# Mutations in a nanobody against an Elusimicrobiota response regulatory domain

The target was a response regulatory domain-containing protein from unclassified Elusimicrobiota, and the sequence shown may be just one domain of it.

Target sequence: MPKTILAVDDEESLLRLYERALSDRGYMITLANGTTRARALMGANSYDLLITDLMLGDGSGTELIELAAAGNGKTKCILITGSVKHCEMPLFAEKYGLKGFFEKPFSIEALQGLVKEILQEPA

Starting nanobody: QVQLQESGGGLVQPGGSLRLSCAASGLISSDYAMSWYRQAPGKERELVATTFVLDGSTQYADSVKGRFTISRDNAKNTVSLQMNSLKPEDTAVYYCNLIERTGSAYRVYWGQGTQVTVSS

This is the structural model for those sequences.
Amino acid sequence: MPKTILAVDDEESLLRLYERALSDRGYMITLANGTTRARALMGANSYDLLITDLMLGDGSGTELIELAAAGNGKTKCILITGSVKHCEMPLFAEKYGLKGFFEKPFSIEALQGLVKEILQEPA
Amino acid sequence: QVQLQESGGGLVQPGGSLRLSCAASGLISSDYAMSWYRQAPGKERELVATTFVLDGSTQYADSVKGRFTISRDNAKNTVSLQMNSLKPEDTAVYYCNLIERTGSAYRVYWGQGTQVTVSS
């Protein structure tokens, strides 16, 4: 059964890249261009992975991460950011239960790799 | 997958010293930073000291400058925190942290923590 991913970013060109890159790997991807759309989708559906930009035009990706945690608690999260400094990443990860970050601009191969790692079952 | 092993915590009198150590294994990149954080009961976790492996630069919280020294053993991917002139306010669980970078991806790892207690 394919893993389901919600990807949230206010840049349309990045959403298209997420869709292509992750669909090529057999994931079922849904796209949202902001927090309003993402909240509606999360209210109607369950996802195995949330990928969200931190800075969205209508809110913050941390709102979505908190919503995912308040739900069934099984949705894993990746944060994509251009504004969180290296010295802030450890505390951000501790506070929100994050396994990692992607800095913009980022490599599609690195994103595919981390997504696979996070969604794989333990060896 | 990175694993962190902390050691060196314990009970010490005010004015005394301790040396914490953290060894990292499983690294896939040479671009990483290692840090010590601490968390006192009822408080948020806070940065104590950081060292960056590529340029050797260090950073310290103001509350520990002049008393604590972070150092690195280049051959063993191990960092140490020398803590001198300890005060009761330094009582906390001390956590080793590592950020490993591969391209644009950052992976964050935490140790299990080691207790430091400064008490008469």

All structures and binding outcomes here were predicted computationally, and none came from an assay. Residues are numbered sequentially along each chain, without an antibody numbering scheme.

The site centred on the target strand from G100 to E103. It also took in a helical surface bearing H86, M89, P90, L91, A93 and E94, the loop residues K99 and F106, and a further helical patch at L114 and E117.

The starting binder laid CDR3 along that strand, with backbone hydrogen bonds from its S104 to target E103 and from its Y106 to target F101. Its framework residues Y37, R45 and W110 rested on the helix around target P90. Each trial mutated the incumbent, the best design so far, and was compared with it.

## Trial 1: I99→V and V108→N

The I99→V, V108→N form of the binder was predicted to grip the target less tightly. Binder I99 had lain against target P90, and binder V108 against target A93 and F101. The variant could not be placed reliably. Shortening one hydrophobic side chain and making the other polar may both have hurt, but their effects were not separated.

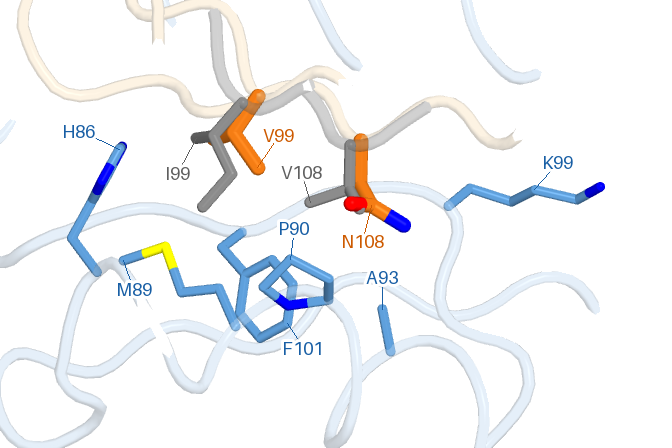
Binder I99→V and V108→N are shown near target P90, A93 and F101, with old side chains gray, new ones orange and target residues blue. Throughout, dashed lines are the polar contacts of just the one model drawn; the discussion ignores those that don't recur across predictions.

## Trial 2: N97→R

The binder bearing N97→R was predicted to stick to the target far worse than the incumbent. Binder N97 had sat against target P90, and no dependable binding geometry emerged with arginine. A long, charged side chain was probably hard to accommodate so close to the helix.

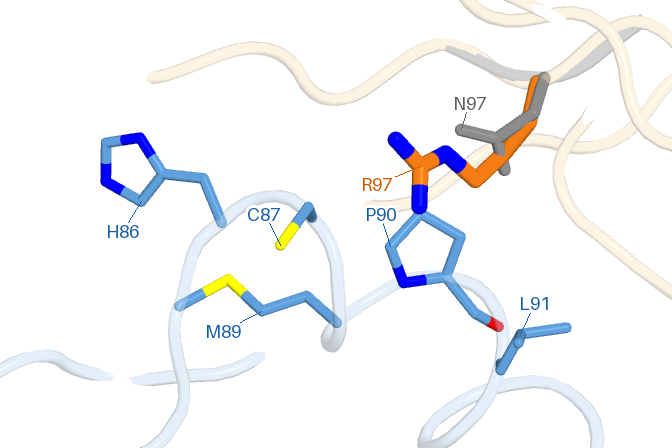
Binder N97→R is shown near target H86, C87 and P90, with the variant laid onto the earlier design's pose.

## Trial 3: S104→M

S104→M made the binder's computed binding worse. Besides its backbone bond to target E103, the serine had touched target F106. The mutant's placement was uncertain, so contacts could not explain the loss.

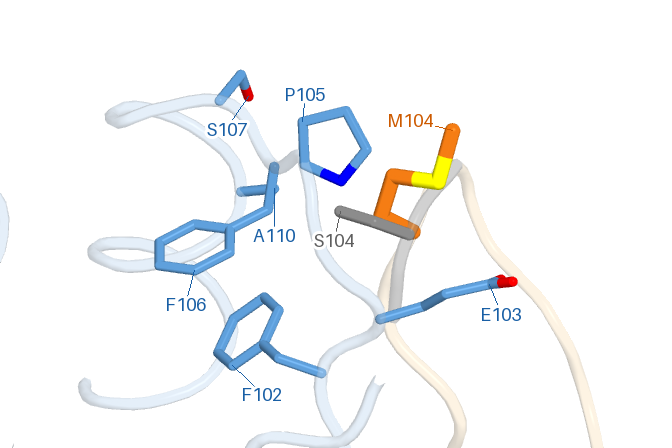
Binder S104→M is shown beside target E103, P105 and F106.

## Trial 4: Y106→K

The Y106→K form was expected to hold the target less tightly. Binder Y106 had hydrogen-bonded to target H86 and E103 while lying against both and against M89. Lysine gave no trustworthy model of the complex. Although its charge could complement target E103, it probably could not replace the ring's broad packing surface.

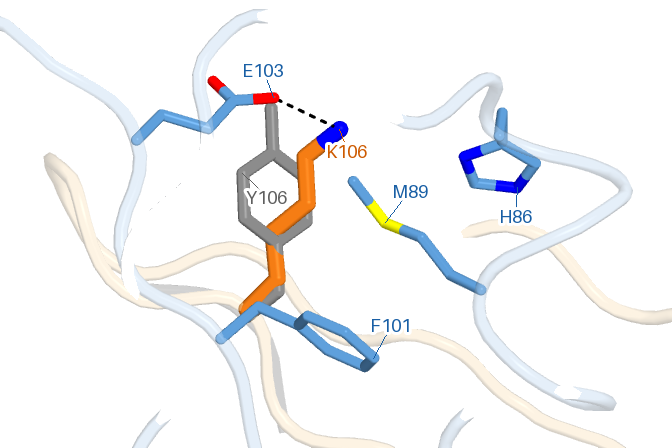
Binder Y106→K is shown among target H86, M89, F101 and E103.

## Trial 5: S104→M and A105→I

With S104→M and A105→I, the binder was predicted to stick less well than the incumbent. Methionine kept the backbone bond and the contact with target F106, and also leaned on target E103. Isoleucine reached target A110 and L114 as well as F102, which alanine had touched. The added contacts did not explain the decline. Since S104→M had been unfavorable alone, isoleucine was not necessarily at fault.

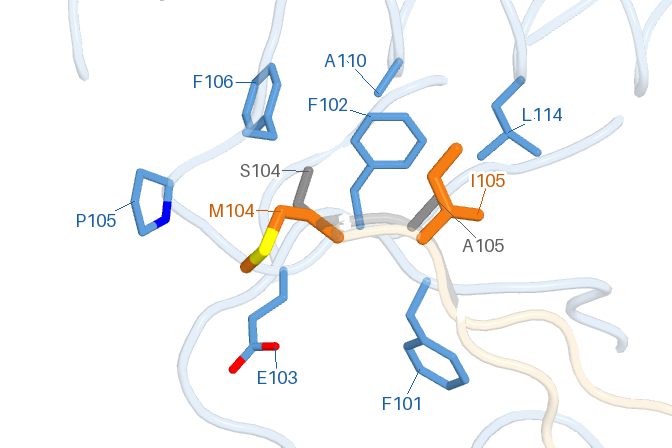
Binder S104→M and A105→I are shown near target F102, F106, A110 and L114.

## Trial 6: S104→V and Y106→L

Together, S104→V and Y106→L weakened predicted binding. Both original residues had paired with the target strand, and the variant's position was too uncertain to tell whether that pairing survived. Leucine lacks tyrosine's ring and hydroxyl, a plausible cost beside target H86 and E103, though valine may have contributed.

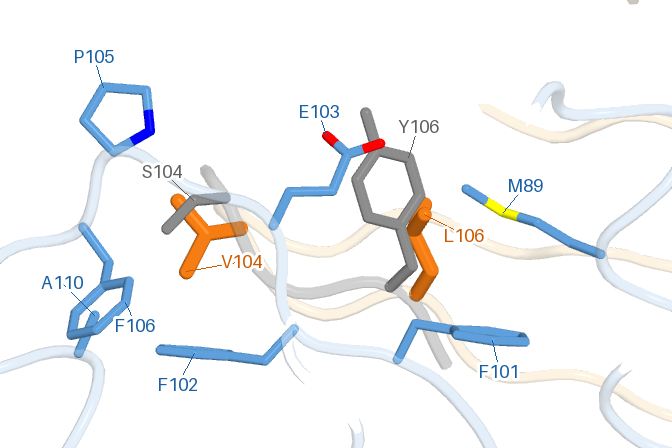
Binder S104→V and Y106→L are shown near target M89, F101, E103 and F106.

## Trial 7: V108→K

The V108→K form was predicted to grip far less tightly. Binder V108 had covered the nonpolar side chains of target A93 and F101. No reliable arrangement was found for the mutant, but burying a charge on that patch would probably have been costly.

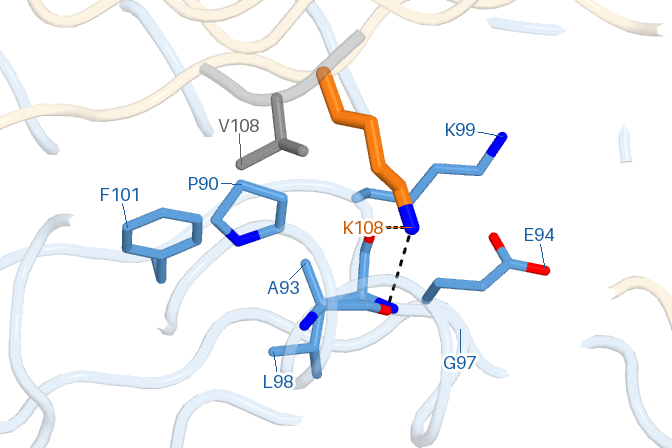
Binder V108→K is shown near target P90, A93, E94 and F101.

## Trial 8: N97→S and Y106→E

The binder carrying N97→S and Y106→E was modelled as sticking worse than the incumbent. Serine only grazed target P90, where asparagine had rested. Glutamate kept the backbone bond to target F101, a hydrogen bond to H86 and contact with M89. However, it set a negative charge beside target E103, formerly a hydrogen-bond partner. Repulsion and thinner packing were both plausible causes.

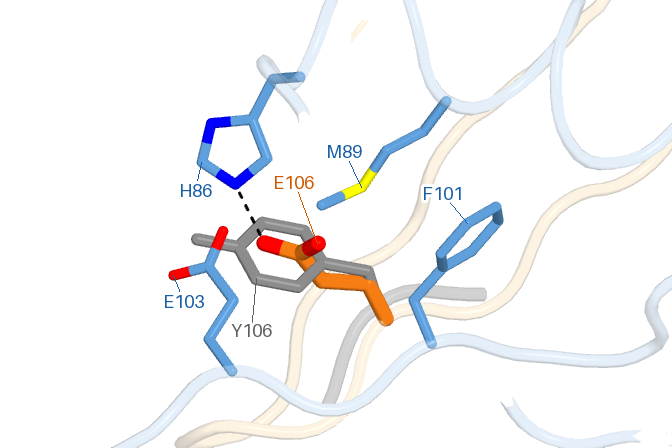
Binder Y106→E is shown among target H86, M89, F101 and E103.

## Trial 9: A105→L

A105→L improved predicted binding and was carried forward. Like alanine, leucine lay against target F102, and its larger hydrophobic side chain may have covered the ring more fully. Binder W110 also gained a hydrogen bond to the backbone of target P90, so some of the benefit may have been indirect.

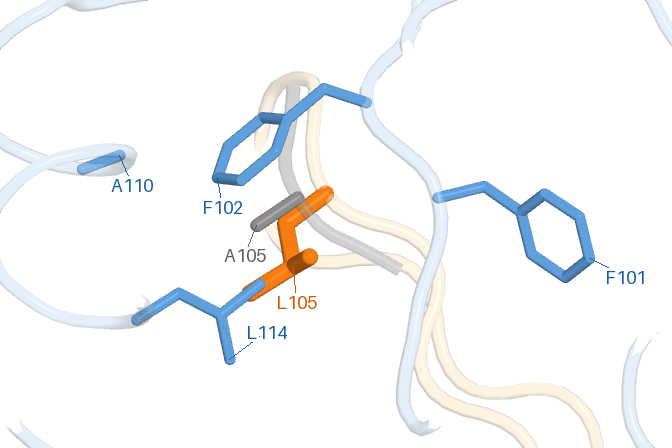
Binder A105→L is shown near target F102, A110 and L114.

## Trial 10: Y106→E and V108→P

The Y106→E, V108→P form had a looser predicted grip than the incumbent. Glutamate preserved the backbone bond to target F101, but again traded a hydrogen bond with target E103 for like charges at close range. Proline kept valine's contacts with target A93 and F101 but not P90. Elsewhere, binder L105 gained contact with target G100, while binder R45 lost its packing and salt bridge with target E94. Repulsion was again a likely factor, though proline's share was unknown.

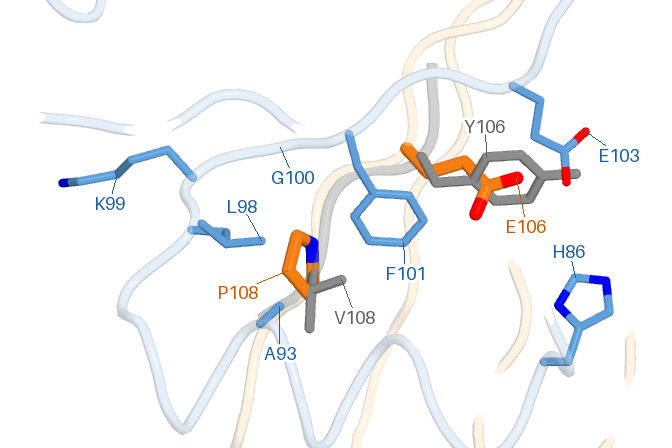
Binder Y106→E and V108→P are shown near target H86, A93, F101 and E103.

## Trial 11: S104→A and R107→D

The binder bearing S104→A and R107→D was expected to stick worse than the incumbent. Alanine reproduced serine's contacts. Aspartate gave up arginine's salt bridge to target E117 and merely brushed target K99, which made the charge reversal the likelier cause. The salt bridge from binder R45 to target E94 and the hydrogen bond from binder W110 to target P90 also disappeared.

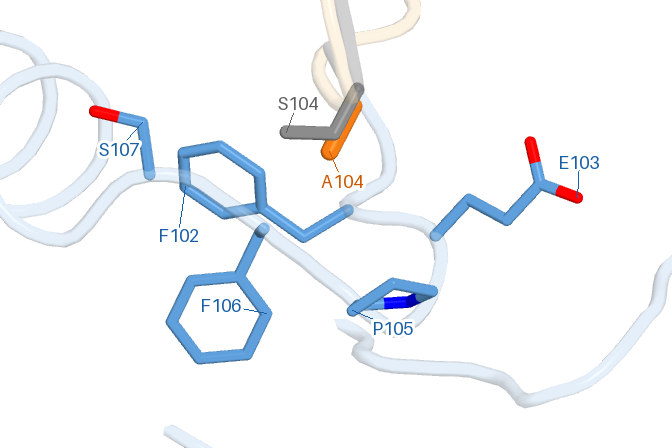
Binder S104→A is shown beside target E103, F106 and S107.

## Trial 12: I99→Y and T102→L

I99→Y with T102→L strengthened computed binding, and both mutations were kept. In the incumbent, binder I99 had touched target H86 and P90. Tyrosine retained those contacts, extended to target M89 and F101, and hydrogen-bonded to H86. Neither threonine nor leucine at binder position 102 made lasting contact, so tyrosine was the more plausible contributor, though it was never tried alone.

Binder S104 also gained a hydrogen bond to the backbone of target S107. Binder V108 lost contact with target F101, and binder W110 lost its hydrogen bond to target P90.

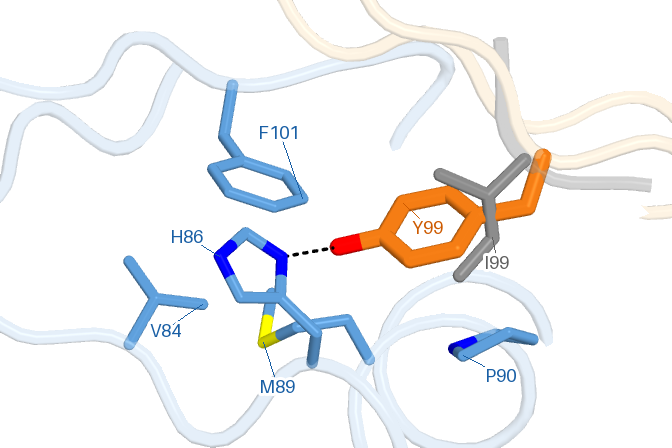
Binder I99→Y is shown among target H86, M89, P90 and F101.

## Trial 13: L102→Y

The L102→Y form was predicted to grip about as tightly as the incumbent, so leucine stayed. Neither side chain engaged the target consistently. The bond from binder S104 to target S107 was lost, which suggested that it mattered little.

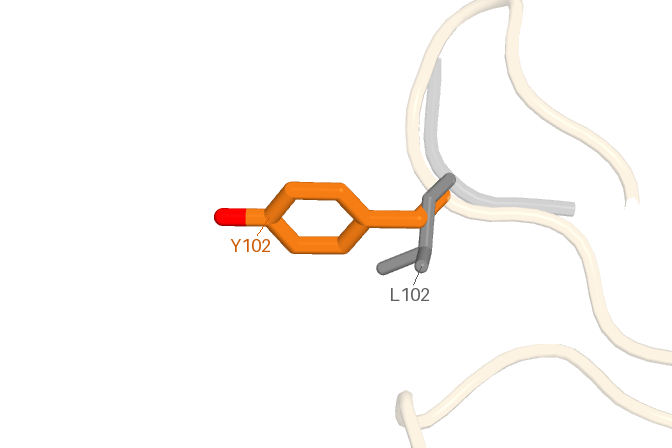
Binder L102→Y is shown with no target residue near enough to draw.

## Trial 14: F52→N and S57→R

The binder with F52→N and S57→R was predicted to stick better than the incumbent and replaced it. Neither CDR2 position made persistent contact with the target before or after, so the contacts left the gain unexplained, and neither mutation could be credited alone.

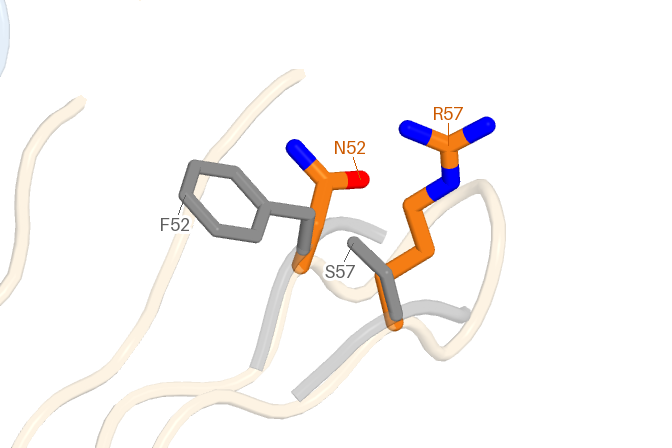
Binder F52→N and S57→R are shown with no target residue in drawing range.

## Trial 15: Y106→H and R107→Y

Y106→H with R107→Y made predicted binding far worse. Histidine kept the hydrogen bonds to target F101 and E103 but touched target V84 instead of H86. The new tyrosine lay against target L114 and hydrogen-bonded to E117, giving up arginine's salt bridge there and its bond to the backbone of target K99. Binder Y99 also lost its hydrogen bond to target H86. The missing charge pair and the disruption around H86 may both have mattered.

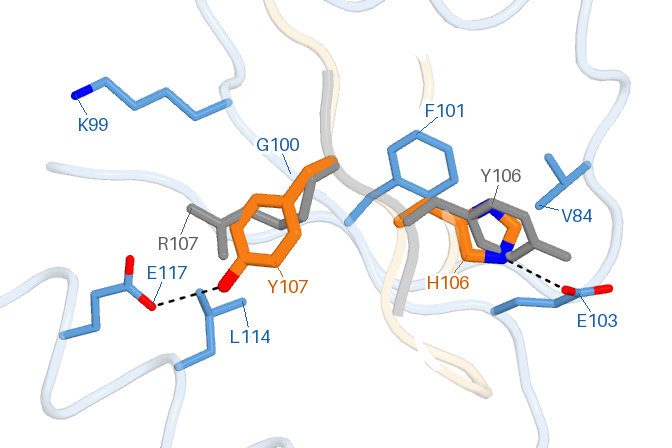
Binder Y106→H and R107→Y are shown near target V84, F101, E103, L114 and E117.

## The resulting design and what the predictions favored

The best design came from trial 14. It carried F52→N, S57→R, I99→Y, T102→L and A105→L, had a confidently modelled interface, and was predicted to bind far better than the starting nanobody.

Final sequence: QVQLQESGGGLVQPGGSLRLSCAASGLISSDYAMSWYRQAPGKERELVATTNVLDGRTQYADSVKGRFTISRDNAKNTVSLQMNSLKPEDTAVYYCNLYERLGSLYRVYWGQGTQVTVSS

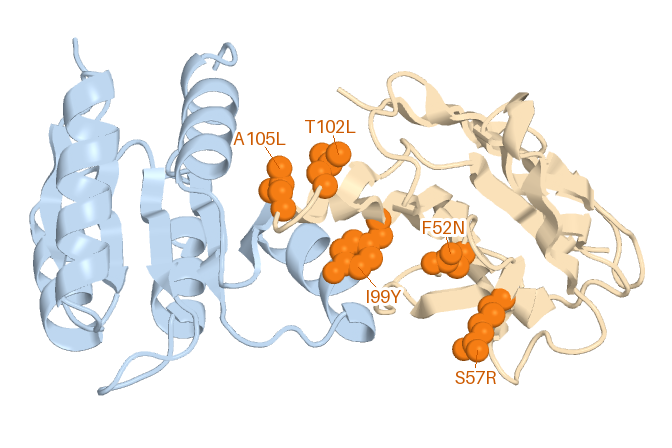
The whole final complex is shown with the target pale blue, the binder pale orange and side chains that differ from the start as orange spheres.

The predictions favored a CDR3 paired with the target strand through the backbones of binder positions 104 and 106. Along that stretch, they favored serine at 104, leucine at 105 against target F102, tyrosine at 106 beside target H86 and E103, arginine at 107 opposite target E117, and a compact hydrophobic valine at 108 over target P90 and A93. Binder Y99 supplied a ring and a hydrogen bond at target H86. Framework Y37, R45 and W110 covered the helix around target L91, with R45 forming a salt bridge to target E94. The CDR2 pair helped for unknown reasons, and binder position 102 accepted either leucine or tyrosine.

The predictions argued most strongly against arginine at binder position 97, lysine at 108, and Y106→H combined with R107→Y. Methionine at 104 was also unfavorable. Every variant that replaced binder Y106 or R107 fared worse, including those that put acidic side chains at these positions, whose partners were target glutamates, although most of those variants carried a second mutation.